# Mutating a nanobody against ribosomal protein L7/L12

The target is 50S ribosomal protein L7/L12 from Bacteria candidate phyla, possibly a single domain of it.

Target sequence: MGKIIEGHFDGQNMIGPDGKTYPVPANYASKSKLIEGDTLKLTIATDGSFIYKQIGPIERKKLIARIELDNGQYVAVVGDNHYKVLYASVTYFKAQPGDEVTIVLPMSGEANWAAIEAVIGA

Starting nanobody, numbered sequentially along the chain: QVQLVESGGGLVQAGGSLRLSCTASGYPFSSHNHAWYRQAPGKERELVAAINDDGNTYYADSVKGRFTISRDNTKNTVSLQMDSLKPEDTAVYYCNANLLDDSGEYVKQFWGQGTQVTVSS

Folding the sequences together gives this model.
Amino acid sequence: MGKIIEGHFDGQNMIGPDGKTYPVPANYASKSKLIEGDTLKLTIATDGSFIYKQIGPIERKKLIARIELDNGQYVAVVGDNHYKVLYASVTYFKAQPGDEVTIVLPMSGEANWAAIEAVIGA
Amino acid sequence: QVQLVESGGGLVQAGGSLRLSCTASGYPFSSHNHAWYRQAPGKERELVAAINDDGNTYYADSVKGRFTISRDNTKNTVSLQMDSLKPEDTAVYYCNANLLDDSGEYVKQFWGQGTQVTVSS
């Protein structure tokens, strides 16, 4: 019999109801364009597999940003705002510093991380 | 039945080297992404290095330049060469395999049981 744990994405991992952090594969977070606050379900199946699925996306806004590399950390820059982006997102979308991208953020509130949706003018 | 079996852990002095190996069976190895995670006592499990099915790699900042992940699709192994080891590298190291759904809706992953690495000063 399997176990189900539901939590919210914090920009890198899932925070469960127990306050513990559960690793989320960065390639999944990048391809699925997960953002802070998205609800995830972790299924721990009897065959030993761990399955993540997004079950509750929060409201999103899209912005145009420029990718920059700041002390080894990729960021998406929109005016004075800097948002961290996962390295896996940069490699998946084949983005380079200086490229313009569409990013996805929570509709309201503060965020430290952004998801890349597409590279503009590729 | 999926199995991930880690080996190569042990006790080593700071500045030394270890090579971890993970032998996989029970799934299409070449189509899966692989990673090494580690967990020190009292800390959360953290990503150390990853290698995608296309060969692209990622390293945590704390190990860049010291650790090298590689895969051998003919032997169904993923390896982690760890050089210039520090006491802060002490942890249980876990092999991870994952397969993303084509639509990106979900990911299925498998974990090994872990191998202890202890770096003494």

Nothing here was measured: every structure and every outcome is a computed prediction.

## 1. Binder positions 52 and 101

The N52->L, D101->P mutant and its parent, the starting nanobody, should bind about equally: true or false? False; the mutant is predicted to bind far worse.

In the parent, CDR2 residue N52 has no lasting target contact, and CDR3 residue D101 only grazes target K31. The mutant cannot be placed reliably on the target. Such sparse contacts explain little, though proline may distort CDR3. The parent stays.

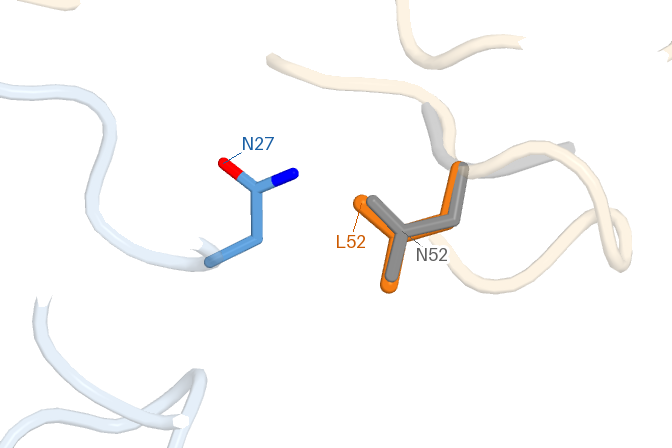
N52->L near target N27, overlaid on the parent's pose, with the old side chain gray, the new one orange and the target blue. Dashes in these pictures mark polar contacts in a single prediction; the discussion ignores those that don't recur across predictions.

## 2. Binder positions 106, 107 and 109

Suppose CDR3 carries Y106->R, V107->P and Q109->Y. Would the nanobody become a poorer binder? Yes, far poorer in the prediction, with no dependable binding position.

The parent's Y106 lies against target I51 and K53, while its V107 and Q109 pair backbone to backbone with target strand residues Y52 and F50. Proline lacks the amide hydrogen for such pairing, a plausible cause, although no mutation is tested alone. All are dropped.

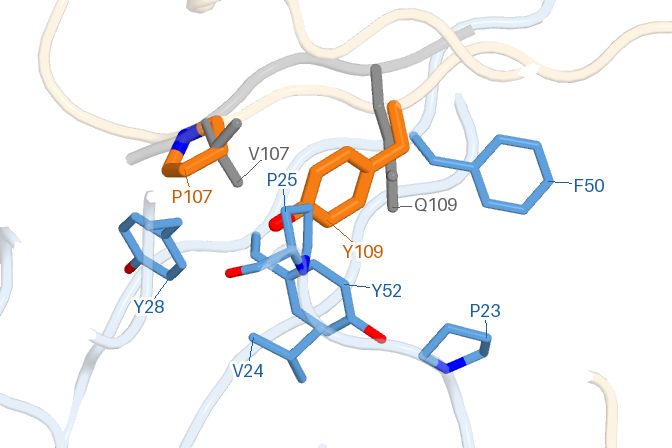
Q109->Y and V107->P overlaid on the parent's pose, near target P25, F50 and Y52.

## 3. Binder positions 58 and 100

Would Y58->L with L100->Q make a stronger or a weaker candidate? Weaker, the prediction suggests.

In CDR2, leucine keeps the tyrosine's contact with target Y87. In CDR3, L100 rests on target helix residues Y28 and K31, but glutamine reaches only K31, and binder D102 loses its backbone hydrogen bond to that lysine. A polar amide may cover the aromatic ring less well than leucine. The parent stays.

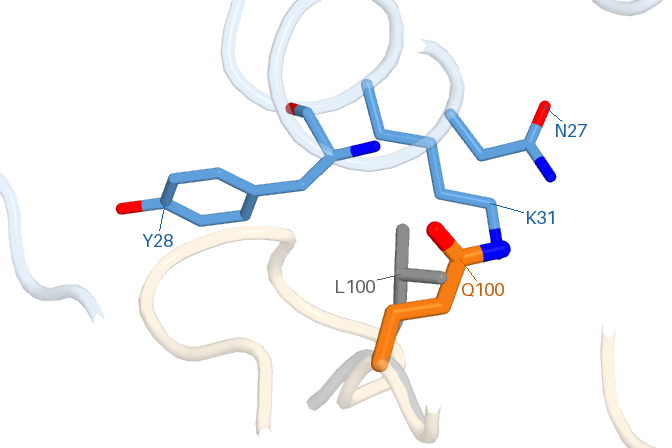
L100->Q beside target N27, Y28 and K31.

## 4. Binder positions 104, 105 and 106

Is the CDR3 mutant G104->L, E105->N, Y106->E an improvement? Yes, a predicted improvement, and it becomes the parent.

Positions 104 and 105 keep their backbone hydrogen bonds to target S32 and Y28, and both now bond to target Q54 too. E106 retains the tyrosine's contact with target I51 but not K53. Elsewhere, binder E44 and Q109 gain hydrogen bonds to the target backbone, while binder K108 loses its salt bridge to target D47. Longer backbone pairing may explain the gain, but the credit is shared.

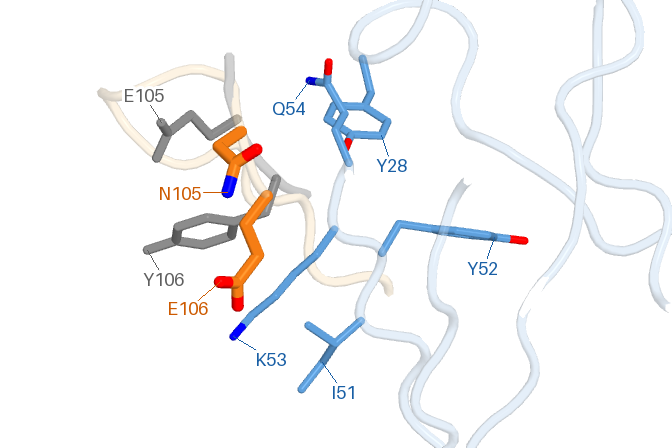
E105->N and Y106->E near target Y28, I51, K53 and Q54.

## 5. Binder positions 33 and 100

If the parent acquires N33->H and L100->F, which way does predicted binding move? Downward, most likely.

CDR1 residue N33 sits against target N27, which histidine hardly reaches. F100 adds N27 to the leucine's contacts, yet binder L104 and N105 lose their bonds to target Q54. The larger rings may nudge CDR3 out of place, despite a new salt bridge from binder D102 to target K31. Neither is kept.

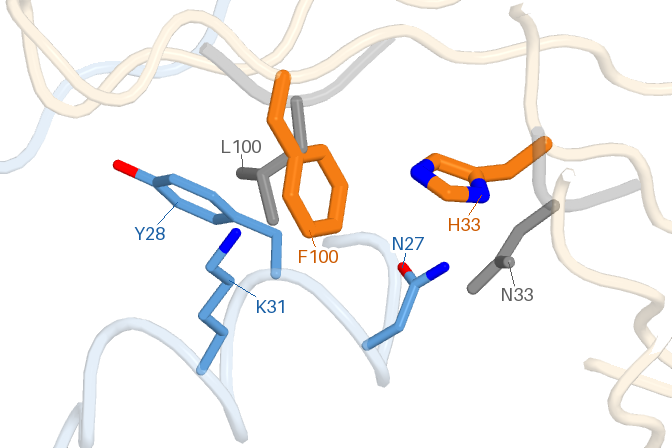
L100->F and N33->H beside target N27, Y28 and K31.

## 6. Binder positions 53 and 109

True or false: D53->S with Q109->M leaves binding about the same. False; the mutant is predicted to bind better and becomes the parent.

CDR2 position 53 has no stable target contact either way. M109 gives up the glutamine's hydrogen bond to the target P23 backbone, keeps the pairing with target F50, and nestles among target P23, P25, F50 and Y52. Flexible, nonpolar methionine suits these rings, making it the likelier contributor.

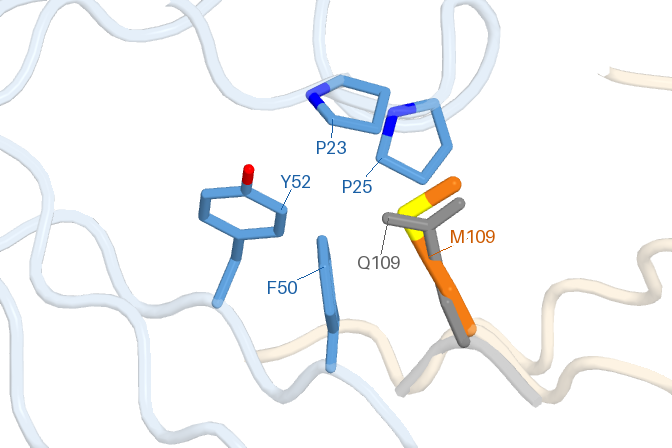
Q109->M among target P23, P25, F50 and Y52.

## 7. Binder positions 104, 107 and 110

Suppose L104->I, V107->R and F110->Y enter CDR3. Would binding suffer? Yes, severely, according to the prediction, which finds no trustworthy arrangement of the complex.

In the parent, L104 touches target K31, F110 touches target S49, and V107 fits against target P25, Y28 and Y52. A long, charged arginine seems ill suited to the valine's nonpolar niche, though the other mutations may contribute. The parent stays.

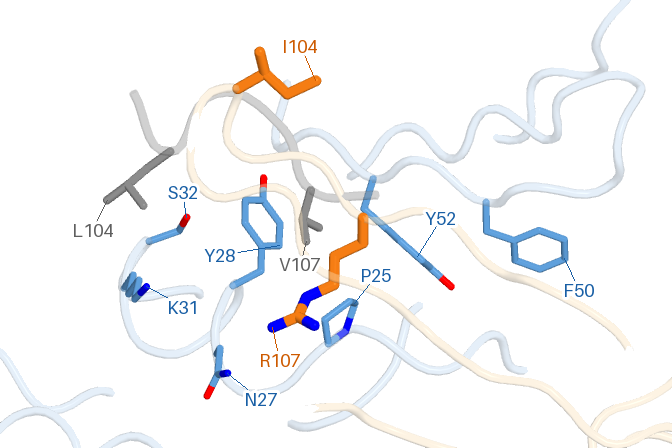
V107->R and L104->I near target P25, Y28, K31 and Y52.

## 8. Binder positions 55 and 108

Would G55->D with K108->T give a stronger or a weaker candidate? Stronger, as modelled, so this mutant becomes the parent.

CDR2 position 55 makes no sustained target contact before or after. T108 leans on target I51 as the lysine did, and binder N33 regains a contact with target N27 that lapsed with mutant 6. Threonine favors extended backbones and might steady the CDR3 strand, but the contacts offer no clear explanation.

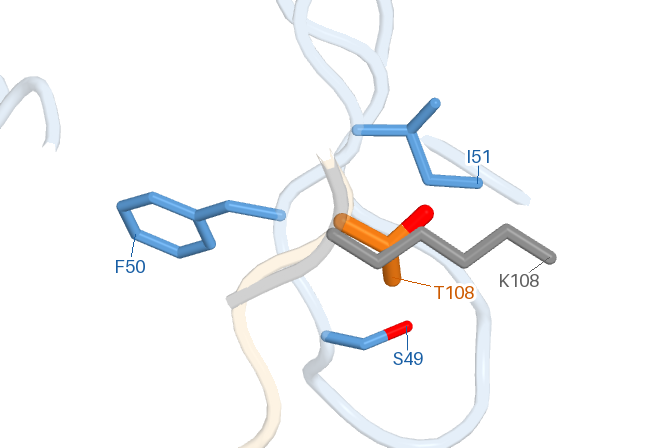
K108->T beside target S49, F50 and I51.

## 9. Binder positions 100 and 104

Does L100->F with L104->P improve on the parent? No, it is predicted to be a step backward.

F100 meets target N27 and Y28 but leaves K31. P104 merely brushes target S32, giving up the leucine's K31 contact and backbone bonds to S32 and Q54. Binder N98 also loses its hydrogen bond to target N27. Proline's rigid backbone may be responsible, though F100 now features in two setbacks. Both are dropped.

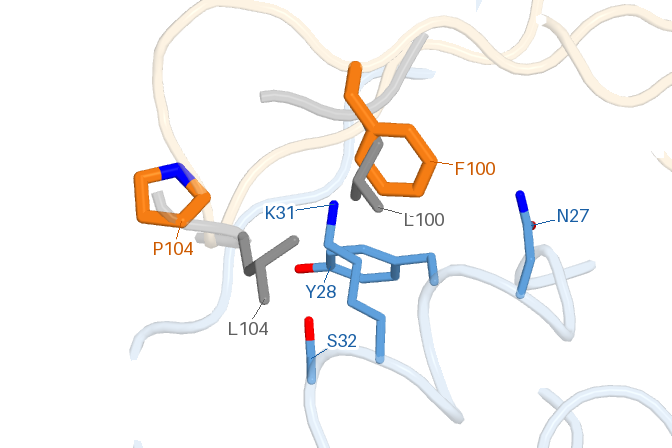
L100->F and L104->P near target N27, Y28, K31 and S32.

## 10. Binder positions 98, 107 and 110

Where does predicted binding go if CDR3 acquires N98->Y, V107->Y and F110->Y? Sharply downward, with no credible placement on the target.

The parent's N98 touches target P25 and hydrogen-bonds to N27, its V107 lies on the other side of that proline's contact patch, and its F110 rests on target S49. Tyrosines at 98 and 107 could crowd the area around P25, although the triple mutant cannot assign blame. The parent stays.

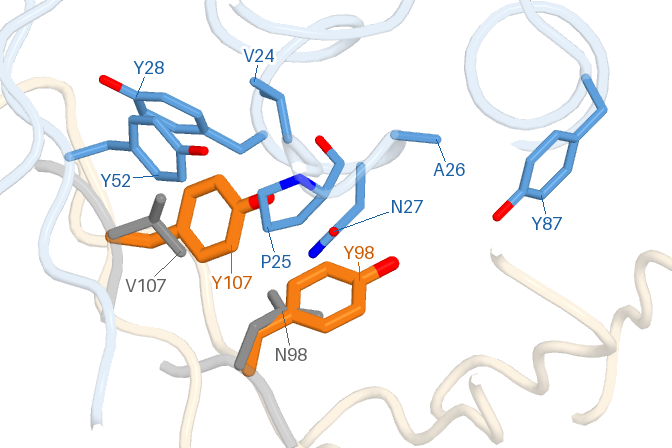
V107->Y and N98->Y overlaid on the parent's pose, near target P25, N27, Y28 and Y52.

## 11. Binder positions 105 and 109

The N105->S, M109->Q mutant should match the parent: true or false? False; its predicted binding is far worse.

S105 preserves the backbone bonds to target Y28 and Q54. Q109 recovers its hydrogen bond to the target P23 backbone but loses methionine's nonpolar contacts with P23 and Y52. A salt bridge that the parent now forms between binder E106 and target K53 also disappears. Together with mutant 6, this suggests methionine matters, though serine may share the cost. Neither is kept.

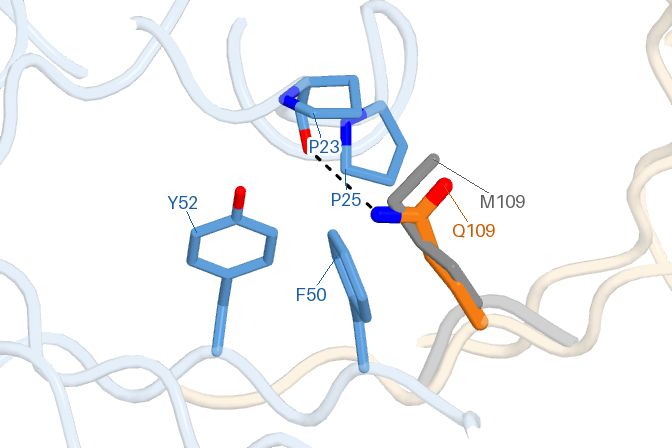
M109->Q among target P23, P25, F50 and Y52.

## 12. Binder positions 33 and 50

Suppose N33->I and A50->I are present. Would this be a poorer binder? Yes, a much poorer one is predicted.

I33 still touches target N27, while binder position 50 trades a faint contact with target Y87 for one with A26. Binder N98 loses its hydrogen bond to N27, and binder N56 parts from target T91. The branched side chains may disturb the fit against these helices. The parent stays.

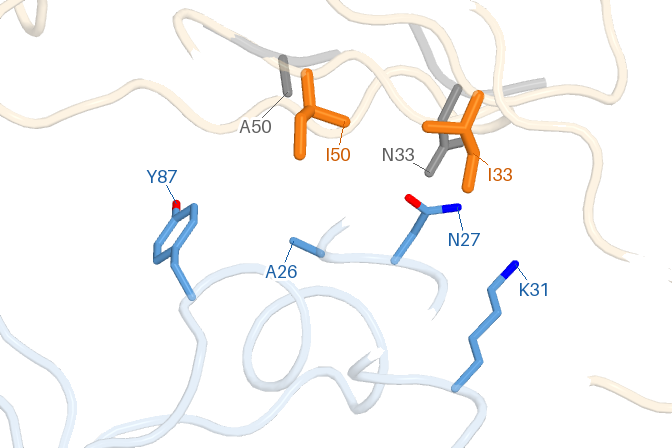
N33->I and A50->I near target A26, N27 and Y87.

## 13. Binder positions 33 and 58

Would N33->D with Y58->F be a stronger or a weaker candidate? Neither; it is predicted to be equivalent, so the parent stays.

Aspartate, similar in shape to asparagine, gains a hydrogen bond to target N27 as binder N98 loses its own, perhaps an even trade. F58 still meets target Y87, so the tyrosine hydroxyl looks dispensable. The salt bridge from binder E106 to target K53 vanishes without evident cost.

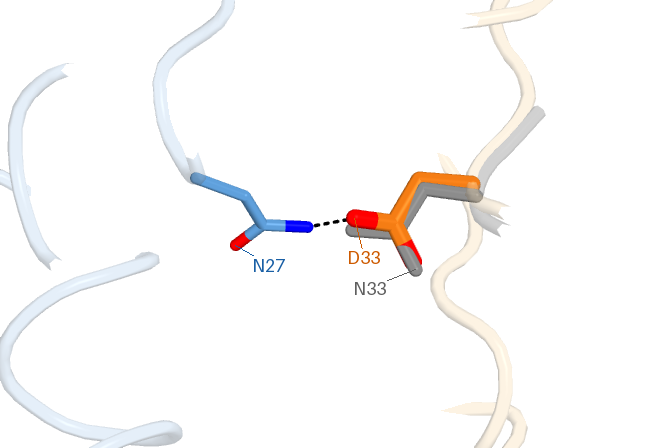
N33->D beside target N27.

## 14. Binder positions 104 and 108

Is the L104->Y, T108->I mutant an improvement? No, it is on par in the prediction, and the parent stays.

Y104 reproduces the leucine's contact with target K31 and its backbone bonds to S32 and Q54. I108, branched like threonine, still leans on target I51. Both positions seem to have room for larger side chains without profiting from them.

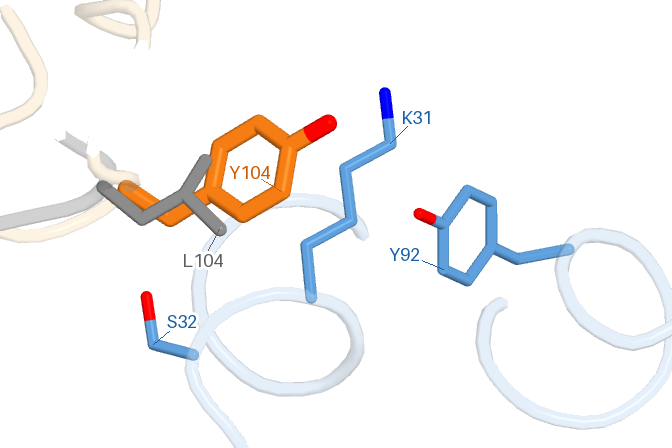
L104->Y near target K31, S32 and Y92.

## 15. Binder positions 106 and 107

With E106->Q and V107->I, which way would predicted binding move? Probably downward.

Q106 still touches target I51 and K53 but cannot form the salt bridge. I107 keeps all the valine's contacts, yet binder L104 slips away from target K31 and S32. Since mutants 13 and 14 lose the salt bridge harmlessly, the extra bulk at 107 is the likelier cause. Both are dropped.

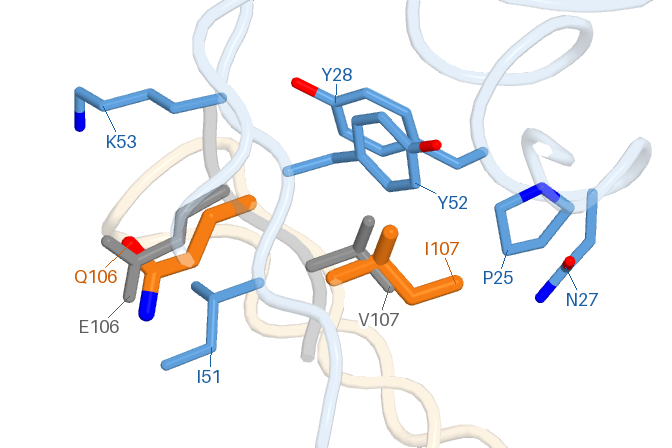
V107->I and E106->Q near target P25, Y28, Y52 and K53.

## 16. Binder positions 58, 98 and 105

True or false: the Y58->F, N98->L, N105->H mutant should bind about as well as the parent. False; it is predicted to do far worse.

F58 stays on target Y87 and was tolerated in mutant 13, which points toward the CDR3 mutations. L98 touches target P25 but cannot hydrogen-bond to N27, leaving that amide without a polar binder side chain nearby. H105 keeps the backbone bond to target Y28 but loses the pairing with Q54. The parent stays.

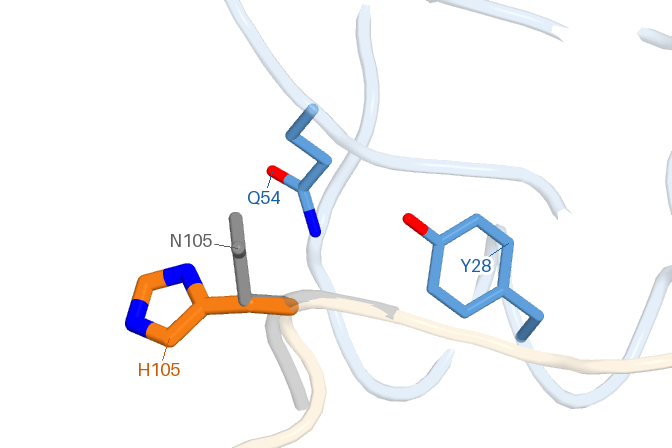
N105->H beside target Y28 and Q54.

## 17. Binder positions 56, 104 and 106

Suppose the parent takes on N56->D, L104->R and E106->N. Would it bind more poorly? No, it is expected to do about as well, and the parent stays.

In CDR2, D56 keeps the contact with target T91. R104 exchanges the leucine's contacts for a backbone bond to target K53, and binder N105 unpairs from target Q54. N106 touches target I51 and K53 without a salt bridge, while binder D102 forms one with target K31. This end of CDR3 appears able to swap one set of interactions for another.

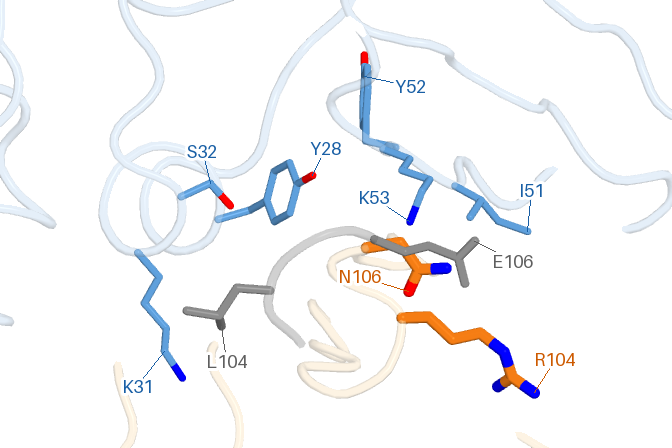
E106->N and L104->R near target K31, S32, I51 and K53.

## What this target asks of a binder

The best design is mutant 8, carrying D53->S, G55->D, G104->L, E105->N, Y106->E, K108->T and Q109->M. It is predicted to bind far better than the starting nanobody, with a confidently modelled interface.

Final sequence: QVQLVESGGGLVQAGGSLRLSCTASGYPFSSHNHAWYRQAPGKERELVAAINSDDNTYYADSVKGRFTISRDNTKNTVSLQMDSLKPEDTAVYYCNANLLDDSLNEVTMFWGQGTQVTVSS

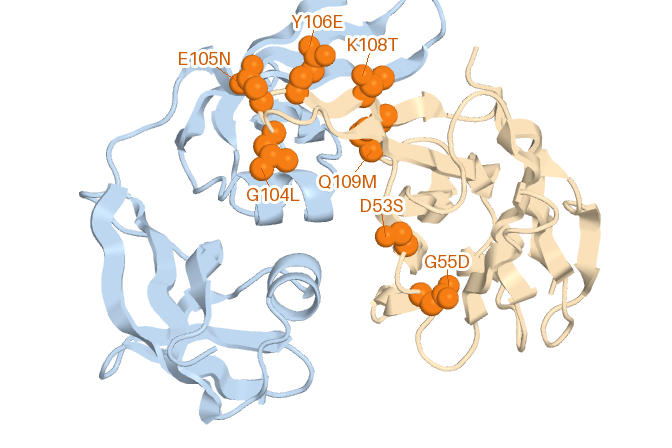
The final complex, with the target pale blue, the binder pale orange and the side chains that differ from the start as orange spheres.

The predictions favor a CDR3 that runs along the target's strand, with binder positions 105, 107 and 109 pairing backbone to backbone with target Q54, Y52 and F50. They favor valine at 107 against target P25, Y28 and Y52, methionine at 109 among the neighboring prolines and aromatic rings, and leucine at 100 on target Y28 and K31. Binder framework residues Y37, E44 and W111 extend the interface over target T21, P23 and F50.

Near target N27, small polar side chains fare best: asparagine or aspartate at binder position 33, and asparagine at 98. Asparagine is also the best-supported choice at 105. There is more freedom at 104 (leucine, tyrosine or arginine), 106 (glutamate or asparagine), 108 (threonine or isoleucine) and 58 (tyrosine or phenylalanine), and the salt bridge to target K53 seems optional.

The predictions discourage new prolines in CDR3, replacing V107 or L100, bulky or nonpolar residues at 33 and 98, and a return to glutamine at 109. Because every mutant combines mutations, these preferences for individual positions remain inferences.